# A nanobody against a Rubinisphaera four-helix bundle

The target was a four-helix bundle protein from Rubinisphaera, possibly a single domain of a longer chain.

Target sequence: MRVIRLVSAMSDDMVSHVIKKQLLRSGTSVAANFREASRARSDAEFISKLGIVEQELDETLLWFELIVESKLIPHDRISELMKEADELLSIVVSAVIATKKRMK

Starting nanobody (VHH): EVQLVESGGGLVQPGGSLRLSCTTSTSIFDIFILGWYRQAPGKQRELVASIWANGVTNYADSMKGRFTISRDNARNTVFLEMNNLTTEDTAVYYCNALRQGPGFSLETYWGQGTQVTVSS

Predicted complex (target, then binder):
């Protein structure tokens, strides 16, 4: 019984800690690479930085989904953040497509 | 803390044109992306066009060269020129800004929207 309670307590605490740490890392990376993309002086640099932004936005969405499944934060608070991340992802994808068309 | 004020909406006949304006309360040099979104009744908000600080523009496929986004940095203003409008373009059009926030965070801001109605 004590082993099961210890594992359950550790898993809950460890999961919460891991999710928070990873969300901070991925969200910071999104912001940094958005800034670099907005200042890119070549199409190749722009596409490269937006590729990183796309990956980090996908990861950020993953952590939001895990927060929802873990019920750490009310669902309606997370749903607005998820919608914003999806909209940013759409902007990134559209910008990459448009830039690749211009390069041909 | 950033205010976005849209103007230029209204009623127009199919095939007509409108020019939307969005003025920001802060210098647009600090804004990474300015964009126009729209939301028709009963539908999800969708991207119409966006313009990056480095001048790159993007358009939703449905706009197909009918819409042009531009920015006037001196006037802190972004424009959306809309041509060959159809009834399917009827929506509330929102200005959106993405800027750097404190500690390299991203902050997004929305205007209150301007109604565009395309009706014969």
């Amino acid at each position: 019984m004590r082993v099961i309670r210890l594992v359950s307590a550790m898993s809950d605490d460890m999961v919460s800690h891991v999710i928070k740490k990873q969300l901070l890392r991925s969200g910071t990376s999104v912001a940094a690479n958005f800034r670099e993309a907005s200042r890119a002086r070549s199409d190749a640099e722009f596409i490269s930085k937006l590729g990183i932004v796309e990956q980090e936005l996908d990861e950020t969405l993953l952590w939001f989904e895990l927060i929802v499944e873990s019920k750490l934060i009310p669902h309606d608070r997370i749903s607005e953040l998820m919608k914003e991340a999806d909209e940013l992802l759409s902007i990134v994808v559209s910008a990459v497509i448009a830039t690749k068309k211009r390069m041909k | 803390e950033v205010q976005l004020v849209e103007s230029g909406g209204g009623l127009v006949q199919p095939g007509g044109s409108l020019r939307l304006s969005c003025t920001t309360s802060t210098s647009i040099f600090d804004i990474f992306i300015l964009g126009w979104y729209r939301q028709a009744p009963g539908k999800q908000r969708e991207l119409v066009a966006s313009i990056w600080a480095n001048g790159v523009t993007n358009y939703a496929d449905s706009m197909k060269g009918r819409f042009t986004i531009s920015r006037d940095n001196a006037r802190n203003t972004v424009f959306l020129e809309m041509n060959n409008l159809t009834t399917e373009d009827t929506a509330v059009y929102y200005c959106n800004a993405l800027r750097q926030g404190p500690g390299f965070s991203l902050e997004t801001y929305w205007g209150q929207g301007t109604q565009v109605t395309v009706s014969s």

The site was a mostly helical face of the target, with hydrophobic Phe34, Phe46, Leu50, Leu88 and Ile91 bordered by charged Arg35, Lys83 and Glu87. Numbering runs sequentially along each chain and follows no antibody scheme. All structures and outcomes here were computational predictions, untested by experiment. Each variant was built on, and compared with, the best binder so far, called the working design.

## The helical face under the CDRs

Ile33Val in CDR1 and Tyr59Phe in CDR2 were evaluated together, and the predicted effect on binding was favorable. Shortening residue 33 moved its contact from the target's Phe34 to Ile91, while Phe59 only grazed the target's Ser94. The binder's Asn54 also gained hydrogen bonds to the target backbone at Ser38 and Ala40, although Asn58 lost one at Ala95. Neither swap could be credited alone, and both were kept.

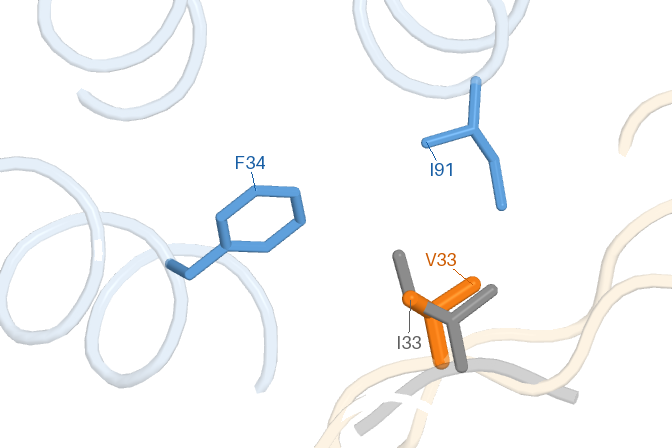
Ile33Val beside the target's Phe34 and Ile91, with the old side chain gray, the new one orange and target residues blue. These views use one predicted model apiece and draw its polar contacts as dashes; a bond that most other predictions lack is treated as absent in the text.

Following Ala53Gly in CDR2 and Leu106Tyr in CDR3, the complex showed improved predicted binding. Losing a methyl group left residue 53 only brushing the target's Ser38. Tyr106 kept the leucine's contacts with the target's Ala31 and Leu88 and traded Phe34 for Val30, a nonpolar patch that plausibly suited a broad ring. Both swaps entered the working design.

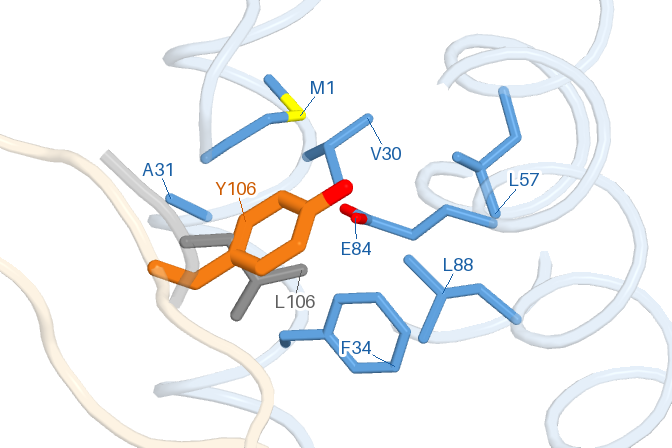
Leu106Tyr near the target's Val30, Ala31, Phe34 and Leu88.

Tyr106Pro in the binder weakened predicted binding. Proline still met the target's Val30 and Ala31 but fell short of Leu88, suggesting that this position needed reach. Tyrosine stayed.

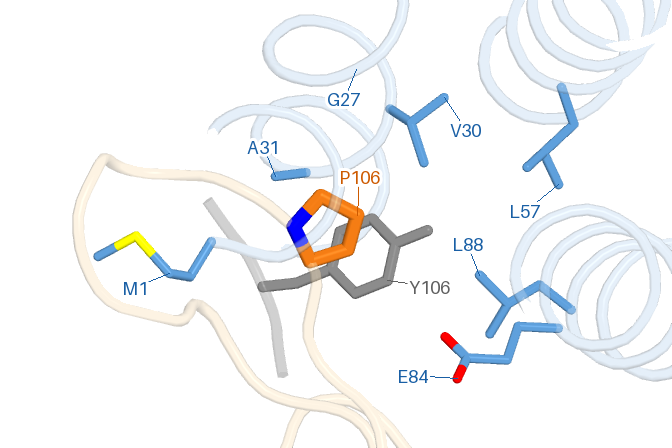
Tyr106Pro with the target's Val30, Ala31 and Leu88.

The model said that Asn54Phe in CDR2, with Glu107Trp in CDR3, greatly weakened the interface, and it found no reliable pose. Asn54 had hydrogen-bonded to the target backbone at Ala37, Ser38 and Ala40, and a phenyl ring cannot replace an amide's bonds. Glu107 had no stable contact, so the loss at 54 was the likelier cause. Both swaps were dropped.

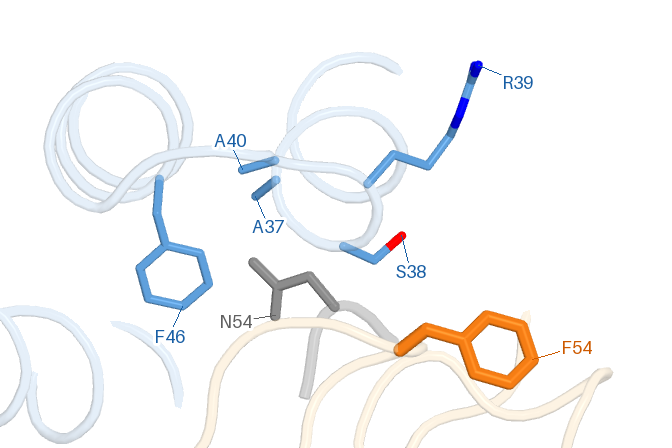
Asn54Phe beside the target's Ala37, Ser38, Arg39 and Ala40.

Next came Phe59Ala and Tyr106Arg, which sharply lowered predicted affinity and were discarded. The binder could not be placed with confidence. Phe59 had hardly reached the target, whereas arginine brought a charge to the position facing its nonpolar Val30, Ala31 and Leu88, probably a poor match.

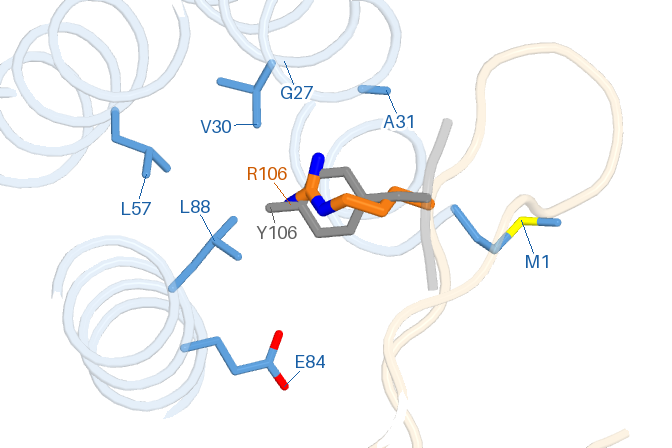
Tyr106Arg with the target's Val30, Ala31 and Leu88.

The variant with Leu98Tyr and Tyr106Gln, both in CDR3, was predicted to be a much worse binder and was set aside. Both residues had touched the target's Leu88. Tyr98 held only Phe34, and polar Gln106 merely skimmed Glu84. The binder shifted, and its Phe32 lost the target's Phe34, Arg35 and Ser38.

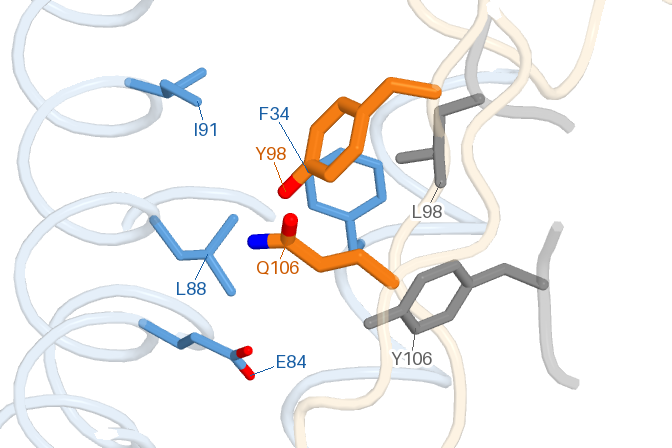
Leu98Tyr and Tyr106Gln near the target's Phe34, Glu84 and Leu88, with the old binder laid onto the new pose.

## Around the target's Arg35 and Ile91

Gln100Glu in CDR3 was evaluated with Tyr106Leu, and the computed call was unfavorable. Glu100 turned a hydrogen bond with the target's Arg35 into a salt bridge. Leu106 gave up the target's Val30 for Phe34 and a backbone bond to Met1, and the binder's Trp52 lost Ile91. The new charge pair apparently did not offset the other changes, and neither swap was kept.

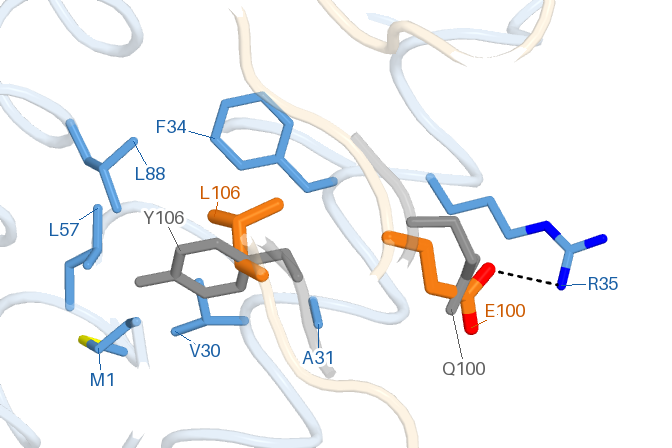
Gln100Glu and Tyr106Leu with the target's Val30, Ala31, Phe34, Arg35 and Leu88.

Following Val33Phe, predicted binding was impaired. The ring touched the target's Phe34 as well as Ile91, but the binder's framework Leu47 lost Ile91. Extra bulk may have crowded the neighboring packing, and valine remained.

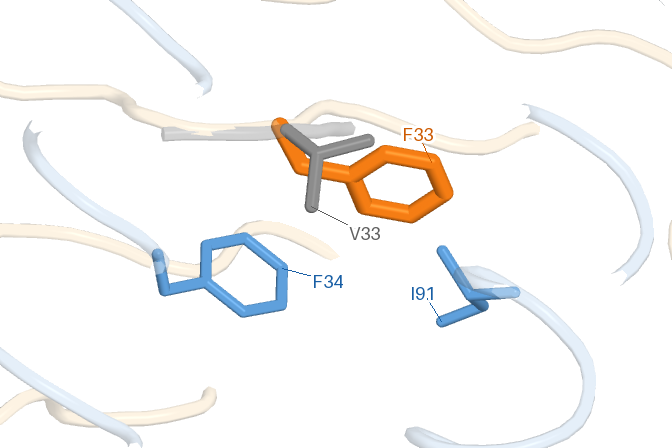
Val33Phe with the target's Phe34 and Ile91.

Asn58Leu in CDR2 and Ser105Phe in CDR3 greatly weakened predicted binding and were dropped. Leu58 kept the target's Ala95 and Ala98 but lost Ser94, while Phe105 reached Leu24 where serine had only brushed Met1 and Ala31. The binder's Val33 lost Ile91, and its Arg45 lost a salt bridge to Glu87, though also an unfavorable approach to Lys83. The larger side chains may have unseated the binder.

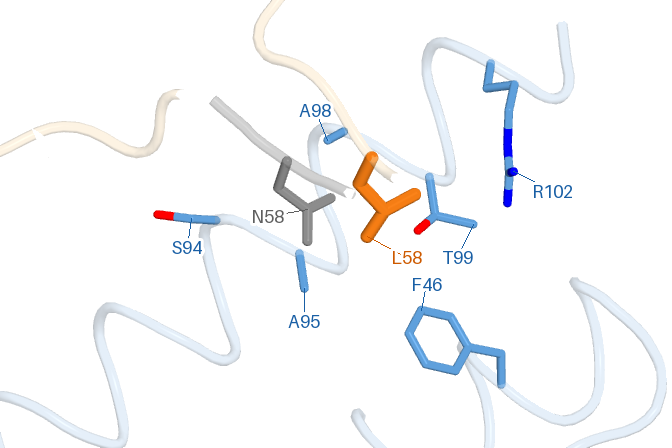
Asn58Leu beside the target's Ser94, Ala95 and Ala98.

According to the model, Asn58Asp with Gln100Leu severely weakened the interface, leaving no dependable pose. Aspartate brought a charge to a position facing the target's uncharged Ser94, Ala95 and Ala98, and leucine could not hydrogen-bond to Arg35 as glutamine had. Either could have mattered, and both were discarded.

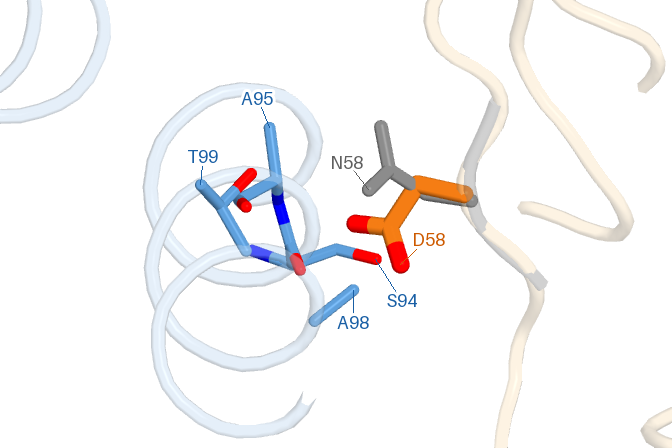
Asn58Asp near the target's Ser94, Ala95 and Ala98, with the variant laid onto the earlier design's pose.

Phe32Ile in CDR1 was then paired with Ser105Tyr, and predicted affinity fell steeply. Ile32 retained the target's Phe34 and Ser38 but lost Arg35, whose long side chain may have suited a flat ring. Tyr105 lay against the target's Met1, and the binder's Asn54 lost its bond to Ala37. The working design was unchanged.

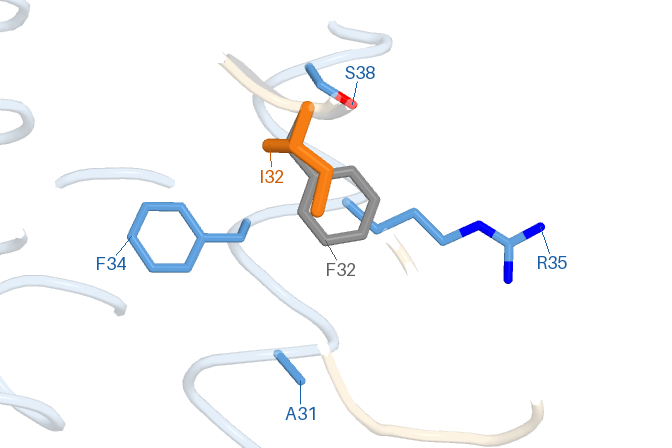
Phe32Ile with the target's Ala31, Phe34, Arg35 and Ser38.

## The flanks of the site, under CDR1, CDR2 and CDR3

The Asp30Arg and Gly53Ser variant was modelled as a far worse binder, without a credible pose, and was not kept. Asp30 in CDR1 had no lasting target contact, and Gly53 only grazed the target's Ser38. Repulsion from the target's Arg35 and Arg39 was conceivable, but the contacts did not explain the result.

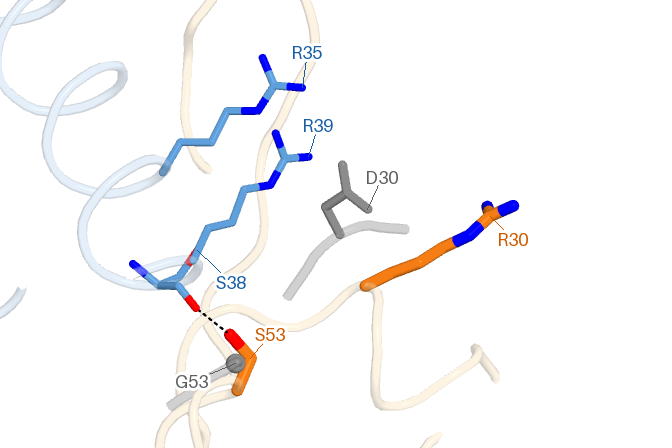
Asp30Arg and Gly53Ser with the target's Arg35, Ser38 and Arg39.

Tyr106Arg was evaluated again, now with Glu107Gln, and the prediction was strongly unfavorable. No trustworthy pose emerged, and the pair was dropped. Glu107 had not steadily touched the target, so the repeated result pointed toward arginine as a poor fit for the nonpolar patch.

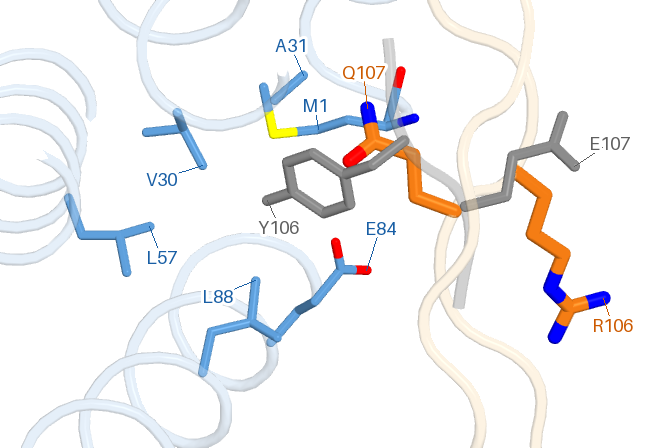
Tyr106Arg and Glu107Gln near the target's Val30, Ala31 and Leu88, with the variant laid onto the earlier design's pose.

Following Val56Arg in CDR2 and Phe104Gly in CDR3, predicted binding improved. Arg56 kept valine's contact with the target's Phe46, hydrogen-bonded to the backbone at Ala40 and Ser42, and formed a salt bridge with Asp43, despite lying near Arg102. Gly104 gave up a ring's packing on the target's Thr28, perhaps letting CDR3 settle closer, and the binder's Glu1 paired with the target's Arg2. Both swaps were carried forward, their separate effects unknown.

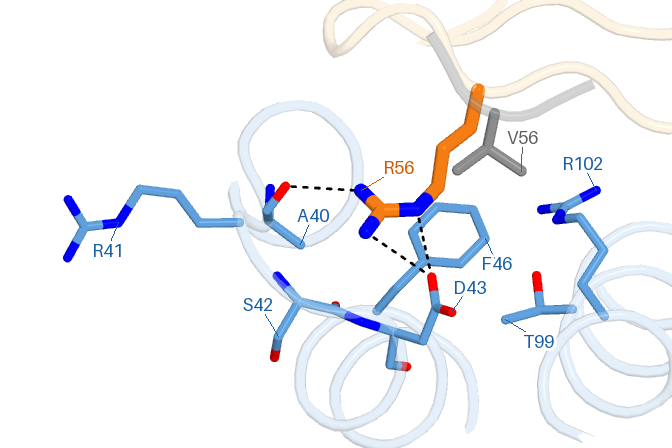
Val56Arg with the target's Ala40, Ser42, Asp43, Phe46 and Arg102.

Phe32Leu with Tyr106Leu weakened predicted binding by a wide margin, so both rings stayed. Leu32 lost the target's Ala31 and Phe34, keeping Arg35 and gaining Ser38. Tyr106 had by now spread over the target's Val3, Gly27, Val30, Ala31, Leu57 and Leu88, whereas leucine covered just Val30, Ala31 and Phe34. Hydrophobicity alone seemed insufficient.

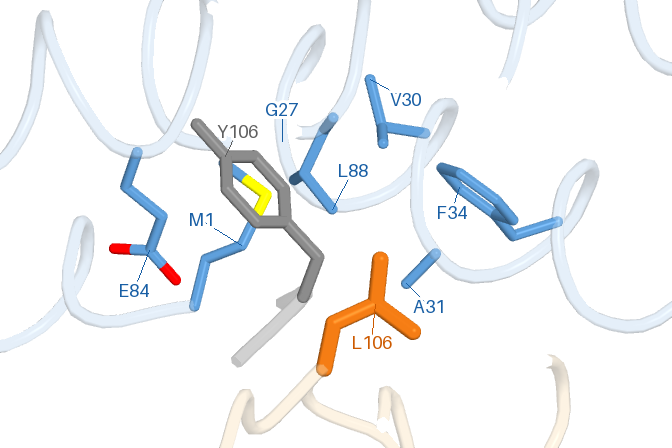
Tyr106Leu with the target's Gly27, Val30, Ala31, Phe34 and Leu88.

## The target's Phe34, Leu88 and Ile91

The model said that Leu98Asp with Ser105Arg badly weakened the interface, yielding no reliable pose. Leu98 had rested on the target's Phe34 and Leu88, where burying a carboxylate would probably be costly. Arginine also demanded more room than the serine lying against the target's Gly27. Neither swap was kept.

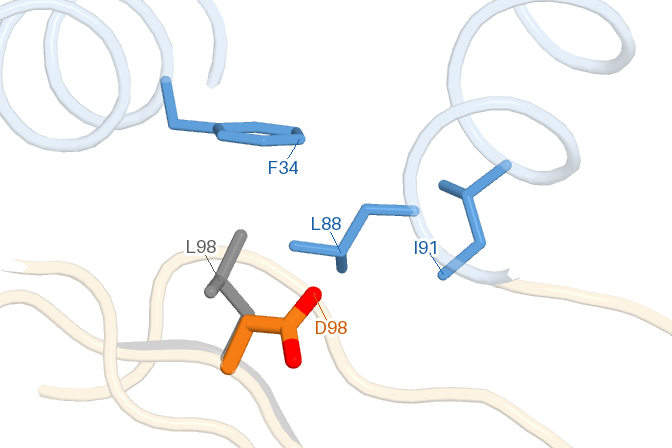
Leu98Asp near the target's Phe34, Leu88 and Ile91, with the variant laid onto the earlier design's pose.

With Leu98Val, predicted affinity was neither clearly raised nor lowered. Valine preserved the contacts with the target's Phe34 and Leu88, so a smaller aliphatic side chain seemed adequate. The working design kept leucine.

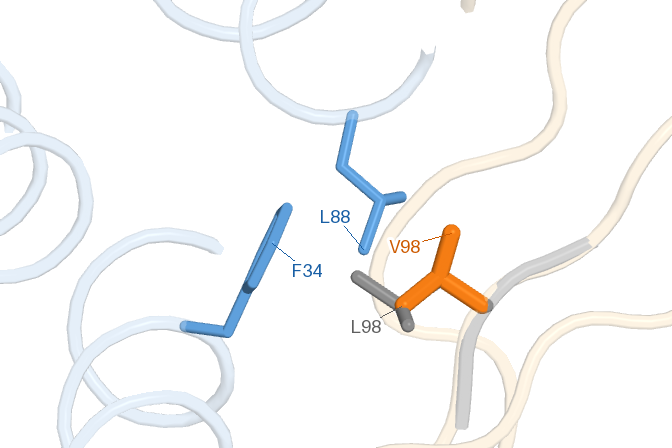
Leu98Val with the target's Phe34 and Leu88.

The Ser50Thr variant, changed in CDR2, was predicted to be a better binder and became the working design. Serine had only just reached the target's Ile91, while threonine packed against it, presumably through its added methyl group. The binder's Val33 and Tyr37 lost Ile91, but its Ser105 and Thr108 gained hydrogen bonds involving the target's Gly27 and Arg2, respectively.

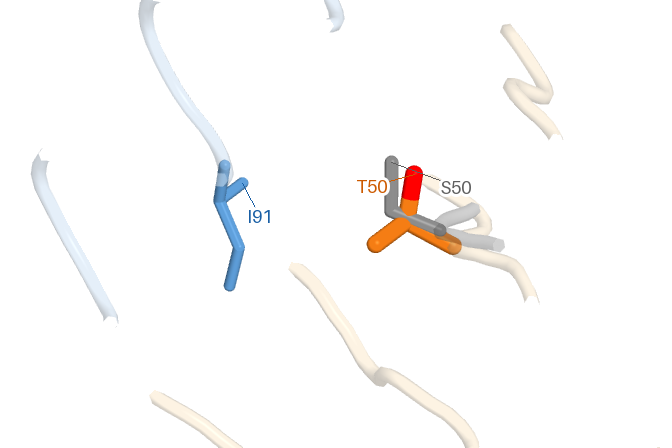
Ser50Thr beside the target's Ile91.

Tyr106Gln and Tyr109Glu in CDR3 were evaluated together, and the predicted effect was strongly unfavorable. Of the tyrosine's broad footprint on the target, Gln106 retained only Ala31. Glu109 lost the ring's contact with the target's Arg2 and formed no steady salt bridge in its place. Both swaps were dropped.

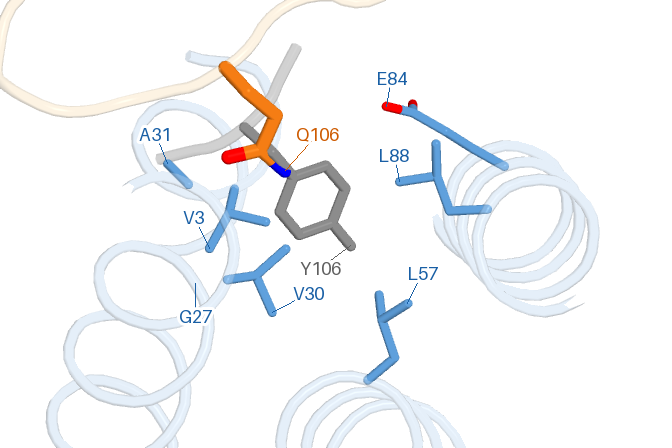
Tyr106Gln with the target's Val3, Gly27, Val30, Ala31, Leu57 and Leu88.

## What the target wants from a binder

The best design overall carried Ile33Val, Ser50Thr, Ala53Gly, Val56Arg, Tyr59Phe, Phe104Gly and Leu106Tyr. It had a confidently modelled interface and was predicted to bind far better than the start.

Final sequence: EVQLVESGGGLVQPGGSLRLSCTTSTSIFDIFVLGWYRQAPGKQRELVATIWGNGRTNFADSMKGRFTISRDNARNTVFLEMNNLTTEDTAVYYCNALRQGPGGSYETYWGQGTQVTVSS

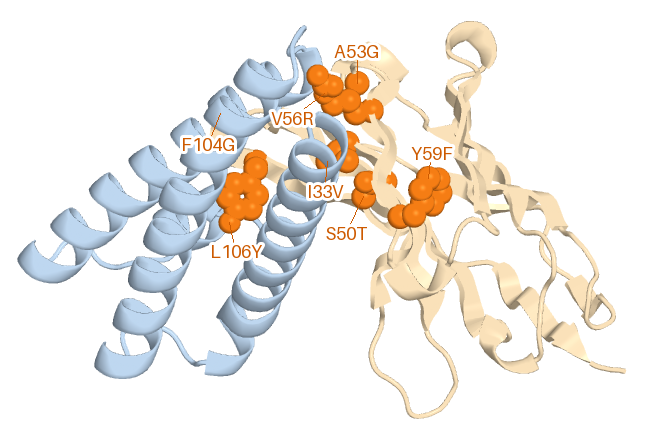
The final complex, with the target pale blue, the binder pale orange and side chains that differ from the start as orange spheres.

The predictions favored aromatic and aliphatic cover for the target's hydrophobic face. On the binder, Tyr106 spanned the patch around the target's Val30, Ala31, Leu57 and Leu88, and Phe32 lay over Ala31, Phe34 and Arg35. The binder's Trp52, never varied, covered the target's Phe34, Phe46, Leu50 and Ile91. Modest side chains suited the positions between them: leucine or valine at 98, threonine at 50, and valine over phenylalanine at 33.

At the rim, the favored designs had Asn54 bonding to the target backbone and Arg56 reaching the target's Asp43. They also kept neutral amides at binder positions 58 and 100 and small residues at 104 and 105, though these preferences came from paired swaps.

The predictions argued against proline at 106 and, again from paired swaps, against leucine, glutamine or arginine there. On similar evidence, they disfavored removing the ring at 32, a charge or ring at 98, a ring at 54, and bulk at 105.